# Teaching a Nanobody to Fit an Anti-Sigma Factor Antagonist

The target is an anti-sigma factor antagonist from Eubacteriales, a kind of protein that helps control bacterial transcription by engaging an anti-sigma factor. The binder is a nanobody, a single antibody domain that reaches its target mainly through three loops, CDR1 to CDR3.

Target sequence: MVYEVANGVLIYYLPEELDHYAADMLKRKTAHVFDEEEIRYLIFDFSKTQFMDSSGIGLITGRFRMVHDKGGCVYAVHVNETIDRILLMSGIYRILKKMDSLDAIKKEMVKGGYYE

Starting nanobody: QVQLVETGGGLVQTGGSLRLSCKASGRTSDLLYMGWFRQAPGKERDFVAKINVVFGFTTYADSVKGRFTISRDNASNMVYLLMNNLKPEDTAVYYCAAERIGGSGDFGPGDIDYWGQGTQVTVSS

Here is the predicted structure of the unmutated complex.
Amino acid sequence: MVYEVANGVLIYYLPEELDHYAADMLKRKTAHVFDEEEIRYLIFDFSKTQFMDSSGIGLITGRFRMVHDKGGCVYAVHVNETIDRILLMSGIYRILKKMDSLDAIKKEMVKGGYYE
Amino acid sequence: QVQLVETGGGLVQTGGSLRLSCKASGRTSDLLYMGWFRQAPGKERDFVAKINVVFGFTTYADSVKGRFTISRDNASNMVYLLMNNLKPEDTAVYYCAAERIGGSGDFGPGDIDYWGQGTQVTVSS
Repeated sequence: MVYEVANGVLIYYLPEELDHYAADMLKRKTAHVFDEEEIRYLIFDFSKTQFMDSSGIGLITGRFRMVHDKGGCVYAVHVNETIDRILLMSGIYRILKKMDSLDAIKKEMVKGGYYE
Repeated sequence: QVQLVETGGGLVQTGGSLRLSCKASGRTSDLLYMGWFRQAPGKERDFVAKINVVFGFTTYADSVKGRFTISRDNASNMVYLLMNNLKPEDTAVYYCAAERIGGSGDFGPGDIDYWGQGTQVTVSS
């Protein structure tokens, strides 16, 4: 499973290597989601991810732009030390909020008015 | 280590309803999916339903859509399967199943990290 979507929430379950091929595949598979549903919360789950290049950064920034005008929030979870360093050096934490767990994200979303 | 315990199985007539319960205990914070499989005599364990235990997103096998509802208790590690309009072909042993964070997420039999002991559901004509 590469993503889940429901009730304005989109979760990317990122692969072991988030390279150009993987980023392009994720973009193609989820393009229709943004036409069919107003996405207010984006979650990037790095639990399987051991490597990421600039294509991964492009995926995140591109998807942020798709939800930003709607006041959407973008989260990262299960970020290991290697990926954390890449995200930090890219400056992406200005638009991407790192969270300790999926439960922590859910709690923050509920405080922001999310109802499931 | 996670333990799954099913309850609520039994004998019911065609058109009837049952509610299965699954209690998860142990290190449940690592779970992403819980759900149900069923196994009729001489058959493989077949997917029935799954729920994302954080966000509540549900998925159903085509054979049970519109008749079965999977849900989660917001206060505990309980997952339920409400089975309505039961048919003789629903007769099986029903297994609670769980998949951890970081798995494939496909919730196939080979993806399951923890299995319950199973509970018998029998639907009579």

Both chains are numbered sequentially from their first residue. The structures are models, and every judgement of binding is computed from them, not measured; whether any of these designs really binds is unknown.

The target site has a greasy center, where Val9, Ile11 and Ile43 on strands meet Leu102 and Met109 on a helix. Around it lie more polar features: Glu4, Tyr13, Lys48, His78, Lys106 and the chain start at Met1. In the starting model, the nanobody's Phe55 covers the greasy center, while Tyr33 and Asn52 meet Glu4. Each mutant below is compared with the current lead, which is the starting design at first.

## 1. Tyr33Gln and Phe55Tyr

Tyr33, in CDR1, hydrogen-bonds to target Glu4 and rests against it. Phe55, in CDR2, presses on Ile11, Ile43, Leu102, Lys106 and Met109. The mutations shorten the first side chain to an amide and add a hydroxyl to the second.

The mutant scores far below the current lead, which stays. The model finds no reliable placement for it, so there are no new contacts to read. A likely factor is the polar hydroxyl that Tyr55 brings to a greasy surface, though the two changes cannot be separated.

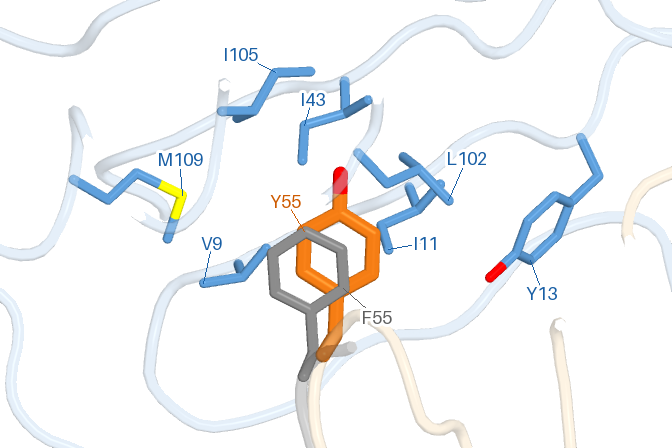
Phe55Tyr laid onto the earlier pose, with the old side chain gray, the new one orange and target residues, including Ile11, Ile43, Leu102 and Met109, blue. Throughout, dashed lines are the polar contacts of just the one model drawn; only those that persist from model to model count as bonds in the text.

## 2. Tyr33Ile, Phe55Leu, Phe57Leu and Ile101Val

Tyr33 and Phe55 have the roles just described. Phe57, also in CDR2, lies against target Glu4, Ala6, Val9 and Ile11, and Ile101, in CDR3, touches His78. All four positions now carry aliphatic side chains.

This mutant is predicted to bind far worse, and the lead is unchanged. Again no dependable pose emerges. Three aromatic rings vanish at once, which probably leaves the site less well covered, but no single mutation can be blamed.

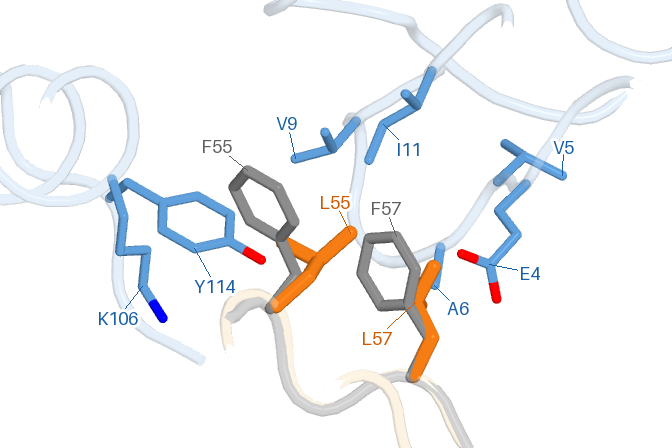
Phe55Leu and Phe57Leu laid onto the earlier pose, near target residues Glu4, Ala6, Val9 and Ile11.

## 3. Ile101Val

Here Ile101 changes alone, losing one carbon from the side chain that touches target His78.

The mutant comes out ahead in the prediction and becomes the current lead. Val101 keeps the contact with His78, so the contacts themselves do not explain the gain. The slightly smaller side chain may simply fit more comfortably.

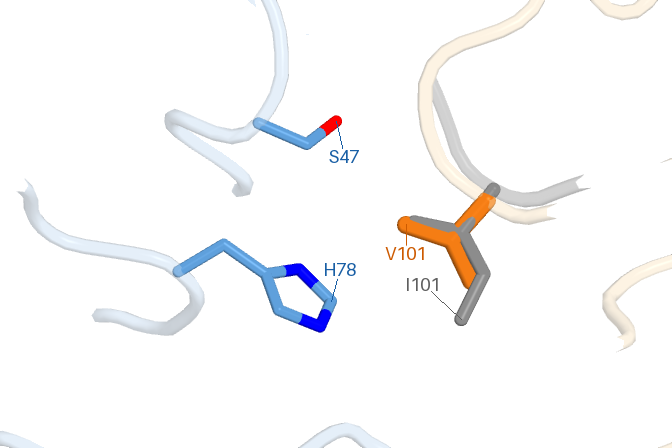
Ile101Val beside target residues Ser47 and His78.

## 4. Tyr33His, Asn52Gln, Phe57Ala and Gly105Pro

In the current lead, Tyr33 still bonds to Glu4, and Asn52 hydrogen-bonds to both Glu4 and Tyr13. Phe57 covers Glu4, Ala6 and Val9. Gly105, in CDR3, only just reaches Met1.

The modelled interface improves, and all four mutations are carried forward. His33 retains the hydrogen bond to Glu4. Gln52 rests on Glu4 without the earlier hydrogen bonds, and Ala57 keeps only Glu4. Pro105 now covers Met1 and Tyr13, while Phe55 gains Val9 and Tyr115, and Val54 gains Asp103. A backbone hydrogen bond between Ser104 and Met1 disappears. Perhaps the smaller Ala57 leaves room for Phe55 to settle, but the gain belongs to the set.

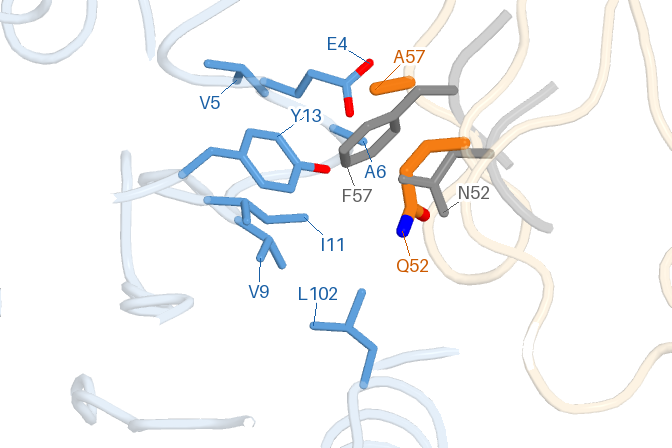
Phe57Ala and Asn52Gln among target residues Glu4, Ala6, Val9, Ile11 and Tyr13.

## 5. Phe55Ile and Gly102Pro

Phe55 now spans Val9, Ile11, Ile43, Leu102, Lys106, Met109 and Tyr115. Gly102, in CDR3, lies at the edge of Ser47 and Lys48. The pair swaps a ring for a branched aliphatic chain and stiffens a loop.

The mutant falls far behind in the prediction, so the lead stands. The nanobody shifts on the target: Ile55 moves to Glu4, Val5, Ala6 and Val9, and its backbone bonds to Asn7. Pro102 meets Lys48 and Gln52 bonds to Tyr13, but Val54 loses Asp103 and its backbone hydrogen bond to Lys106, and Pro105 loses Tyr13. Isoleucine is probably too small to fill the space the ring held.

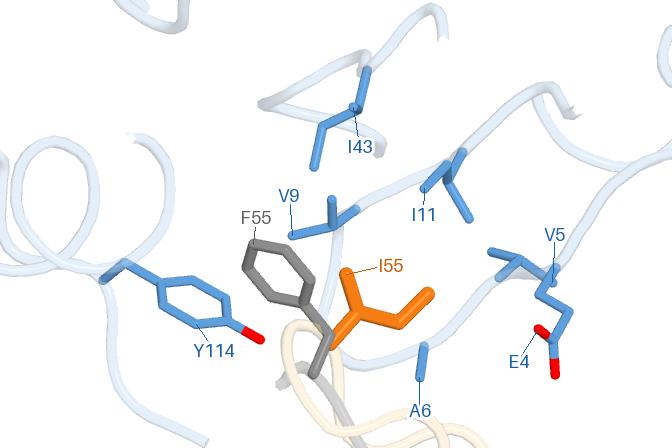
Phe55Ile near target residues Glu4, Val5, Ala6 and Val9.

## 6. Gly103Ser and Ser104Gly

These neighbors in CDR3 both sit at the fringe of target Lys48, and the mutations in effect exchange them.

The mutant is predicted to bind better and becomes the current lead. Ser103 remains at the fringe, while the backbone of Gly104 now hydrogen-bonds to Lys48. With no side chain in the way, glycine may let the loop come close enough, though the two mutations were only tried together.

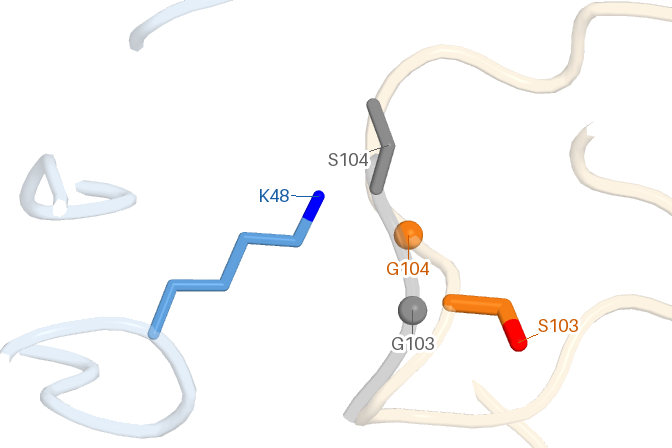
Ser104Gly and Gly103Ser beside target residue Lys48.

## 7. Leu32Glu, Phe55Val, Ser103Ala and Asp106Phe

Leu32, in CDR1, rests on target Tyr13. Phe55 holds the greasy center, Ser103 grazes Lys48, and the side chain of Asp106, in CDR3, hydrogen-bonds to the backbone of Met1.

The modelled interface deteriorates sharply, and the lead stays. No trustworthy pose survives. Phe106 cannot make the hydrogen bond that the aspartate side chain made, a plausible part of the loss alongside the shrunken residue 55.

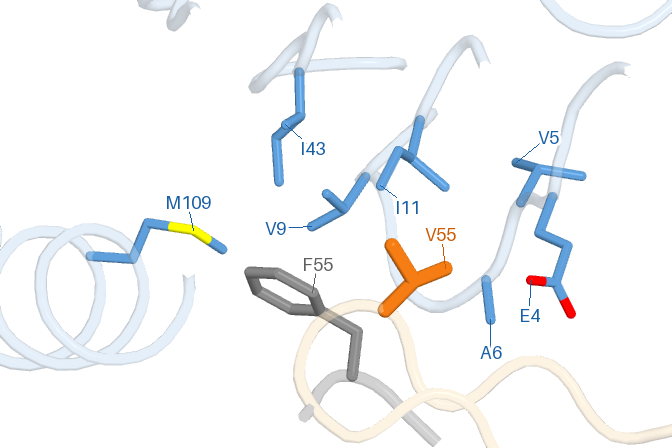
Phe55Val near target residues Val9, Ile11, Ile43 and Met109.

## 8. Arg100Lys

Arg100, at the start of CDR3, has no steady contact with the target. Lysine keeps its positive charge.

The mutant scores level with the current lead, which is retained. Lys100 has no steady contact either, which fits the flat result.

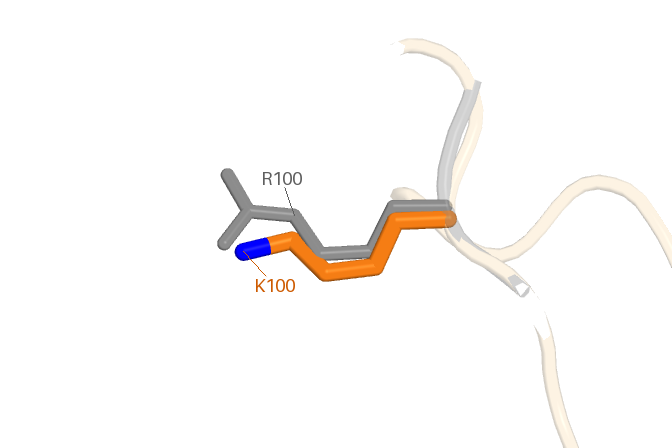
Arg100Lys, with no target residue close enough to be drawn.

## 9. Ala57Gly, Val101Leu, Gly104His and Pro105Ser

Ala57 rests on Glu4, Val101 on His78, and Pro105 on Met1 and Tyr13. The backbone of Gly104 bonds to Lys48.

This mutant is predicted to bind far more weakly, so the lead holds. Leu101 still meets His78, but Gly57 and Ser105 make only marginal contact. His104 trades the Lys48 bond for a backbone one with Met1. The backbones of Ser103 and Phe55 gain bonds to Lys48 and Asn7, while the binder's Lys50 lets go of Met1. The smaller side chains at 57 and 105 probably cover less surface.

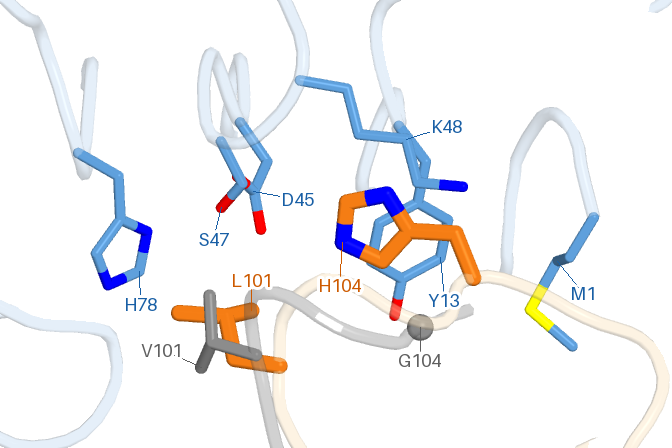
Val101Leu and Gly104His near target residues Met1, Lys48 and His78.

## 10. Pro105Arg

Pro105 changes alone, from a compact ring covering Met1 and Tyr13 to a long, charged chain.

The mutant scores below the current lead, which remains. Yet Arg105 gains a great deal: contact with Lys48, a salt bridge with Asp45, and hydrogen bonds to Ser47 and to the backbone of Tyr13 and Leu14. In exchange, Lys50 loses Met1 and Gly104 loses its bond to Lys48. The cost of stripping water from a charged group may outweigh the new bonds.

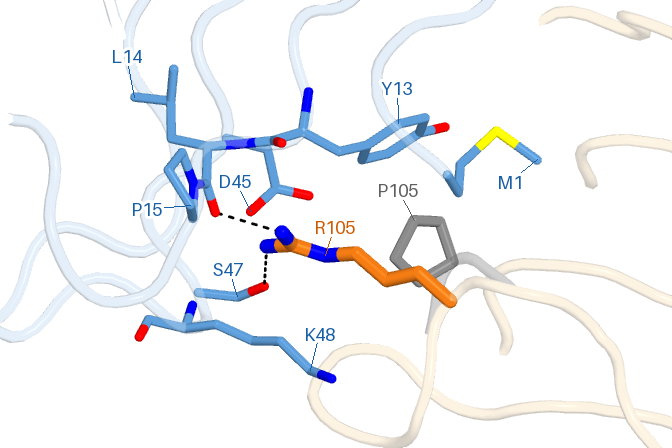
Pro105Arg among target residues Tyr13, Leu14, Asp45, Ser47 and Lys48.

## 11. Gly104Lys

Gly104 also changes alone. Its backbone hydrogen-bonds to target Lys48, and the mutation adds a long, positively charged side chain.

The mutant comes out far behind in the prediction, and the lead is kept. The hydrogen bond is gone, and Lys104 makes only marginal contact with Lys48. Repulsion between the two positive charges is a likely reason.

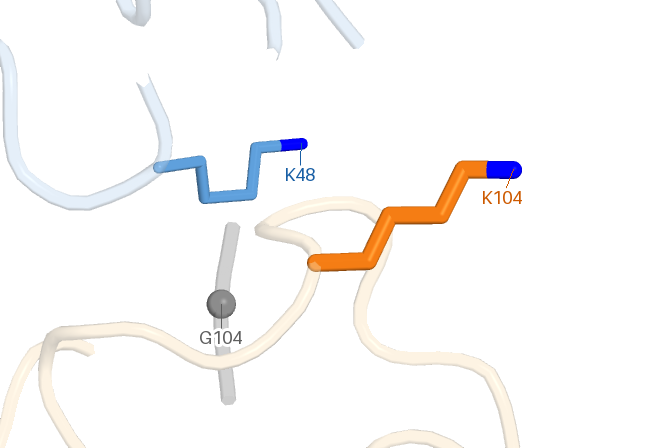
Gly104Lys facing target residue Lys48.

## 12. Gln52Tyr and Pro105Trp

Gln52 rests on Glu4, and Pro105 covers Met1 and Tyr13. Both positions receive large aromatic side chains.

The mutant is predicted to bind far worse, leaving the lead in place. The model cannot settle on a pose. Too much bulk is a reasonable suspicion, but nothing shows which ring does the harm.

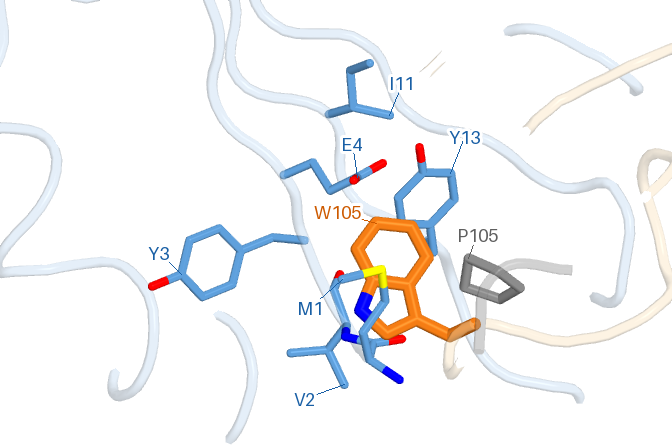
Pro105Trp laid onto the earlier pose, near target residues Met1, Glu4, Ile11 and Tyr13.

## 13. Gln52Ser, Ser103Thr, Gly104Pro and Asp106Arg

Gln52 touches Glu4, Ser103 skirts Lys48, the backbone of Gly104 bonds to Lys48, and the side chain of Asp106 bonds to the backbone of Met1.

The mutant scores far below the current lead, which stays. Its placement is too uncertain to interpret. Arg106 reverses the charge of the aspartate, which may undo the anchor at Met1, but three other changes share the result.

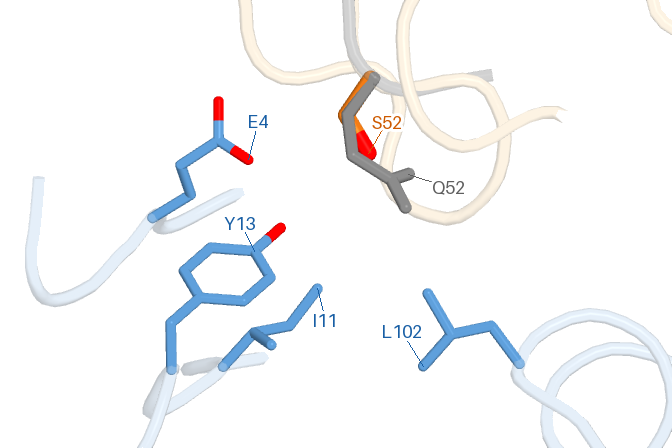
Gln52Ser laid onto the earlier pose, near target residues Glu4, Ile11, Tyr13 and Leu102.

## 14. Val54Met, Phe55Leu, Gly56Thr and Ser103Ile

Val54 lies on Leu102, Asp103 and Lys106, and its backbone bonds to Lys106. Phe55 fills the greasy center, Gly56 brushes Ala6, and Ser103 stays near Lys48.

The modelled interface deteriorates badly, and the lead is unchanged. No convincing pose is found. Leu55 is greasy but lacks the breadth of a ring, a probable contributor within this group.

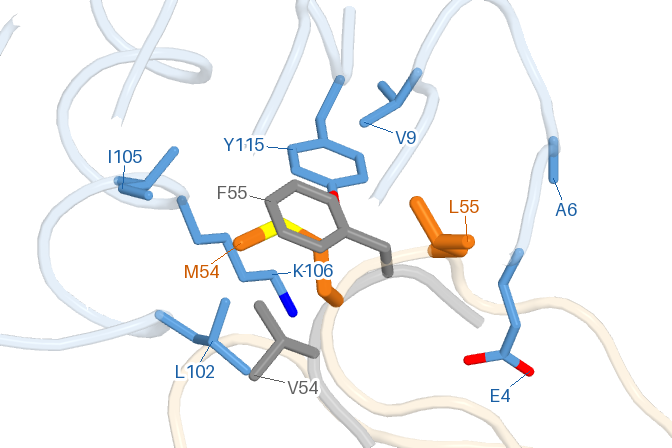
Phe55Leu and Val54Met near target residues Val9, Leu102, Lys106 and Tyr115.

## 15. Gly56Leu and Arg100Lys

Gly56 brushes target Ala6, and Arg100 has no steady contact.

The mutant is predicted to bind about as well as the current lead, which is kept. Leu56 still only brushes Ala6, and Lys100 remains without a steady contact. The added leucine probably points away from the target.

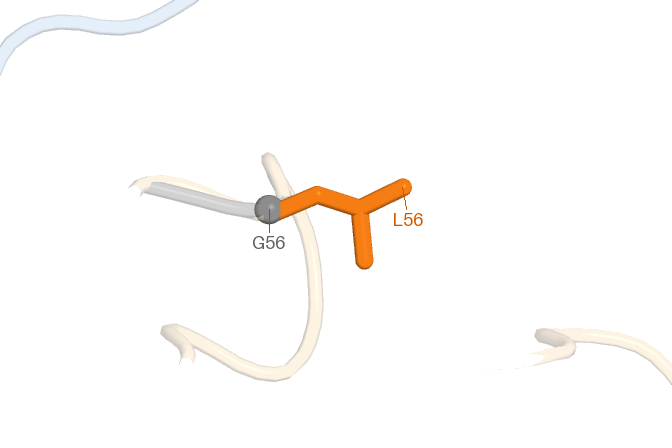
Gly56Leu, with no target residue close enough to be drawn.

## 16. Arg100Lys and Pro109Glu

Neither Arg100 nor Pro109, both in CDR3, keeps a steady contact with the target.

The prediction shows no real difference, and the lead remains. Lys100 and Glu109 also stay clear of the target, so even a new negative charge matters little here.

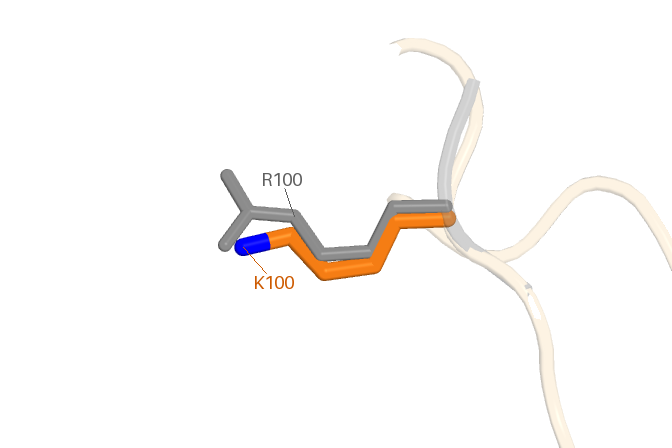
Arg100Lys, with no target residue close enough to be drawn.

## 17. His33Lys, Gln52Lys, Val54Tyr and Phe55Thr

His33 hydrogen-bonds to Glu4, and Gln52 rests on the same residue. Val54 meets Leu102, Asp103 and Lys106, and Phe55 covers the greasy center.

The mutant falls far behind in the prediction, so the lead stands. No pose can be relied on. Placing two lysines near Glu4 does not rescue the set; small, polar Thr55 is probably a poor substitute for the ring.

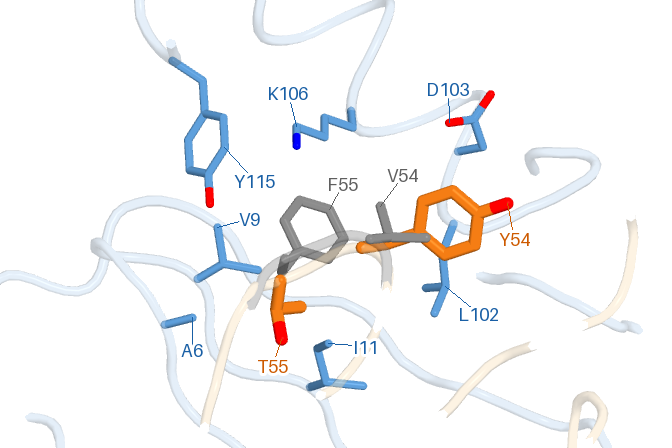
Phe55Thr and Val54Tyr laid onto the earlier pose, near target residues Val9, Ile11, Leu102 and Lys106.

## 18. Phe55Leu, Thr59Ile, Val101Ile and Ser103Asn

Phe55 covers the greasy center, Thr59, in CDR2, grazes Met1 and Glu4, Val101 touches His78, and Ser103 lies near Lys48.

The mutant is predicted to bind far more weakly and is not carried forward. The model again offers no firm pose. Losing the ring at 55 is a likely factor, but the four changes cannot be told apart.

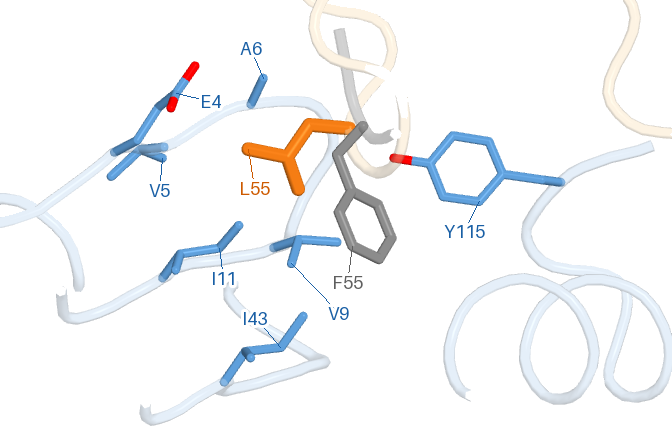
Phe55Leu near target residues Val9, Ile11, Ile43 and Tyr115.

## What this target wants from a binder

The overall best is the lead set by mutant 6, and it is predicted to bind far better than the starting design.

Best design: QVQLVETGGGLVQTGGSLRLSCKASGRTSDLLHMGWFRQAPGKERDFVAKIQVVFGATTYADSVKGRFTISRDNASNMVYLLMNNLKPEDTAVYYCAAERVGSGPDFGPGDIDYWGQGTQVTVSS

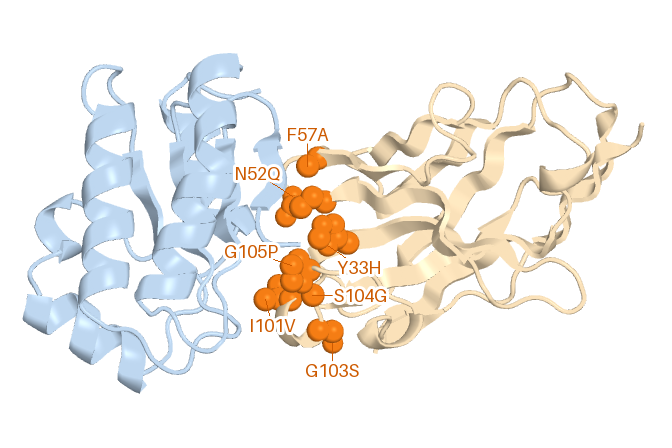
The whole complex, with the target pale blue, the binder pale orange and the side chains that differ from the start shown as orange spheres.

The predictions favor a phenylalanine at 55, set into the greasy center. Tyrosine, leucine, isoleucine, valine and threonine all appear there in mutants that score far lower, though always with companion mutations. Beside it, Val54 suits the helix around Leu102 and Lys106; methionine and tyrosine appear only in failing sets.

Near Glu4, the best design uses His33, Gln52 and Ala57, a group whose separate contributions are unknown. At 101, valine is favored over isoleucine in a direct comparison, facing His78.

In CDR3, the predictions favor glycine at 104, where the backbone can meet Lys48; lysine there is costly even alone. Compact Pro105 is favored over arginine, a reminder that more contacts need not mean stronger predicted binding. Asp106 is worth keeping for its bond to the backbone of Met1, although its replacements were tested only in groups.

Positions 100 and 109 look free to vary, at least for the changes tried, because they lie away from the target. The predictions advise against shrinking the ring at 55, adding positive charge beside Lys48, or crowding the loop near Met1 and Tyr13, with the last point resting on combined mutations.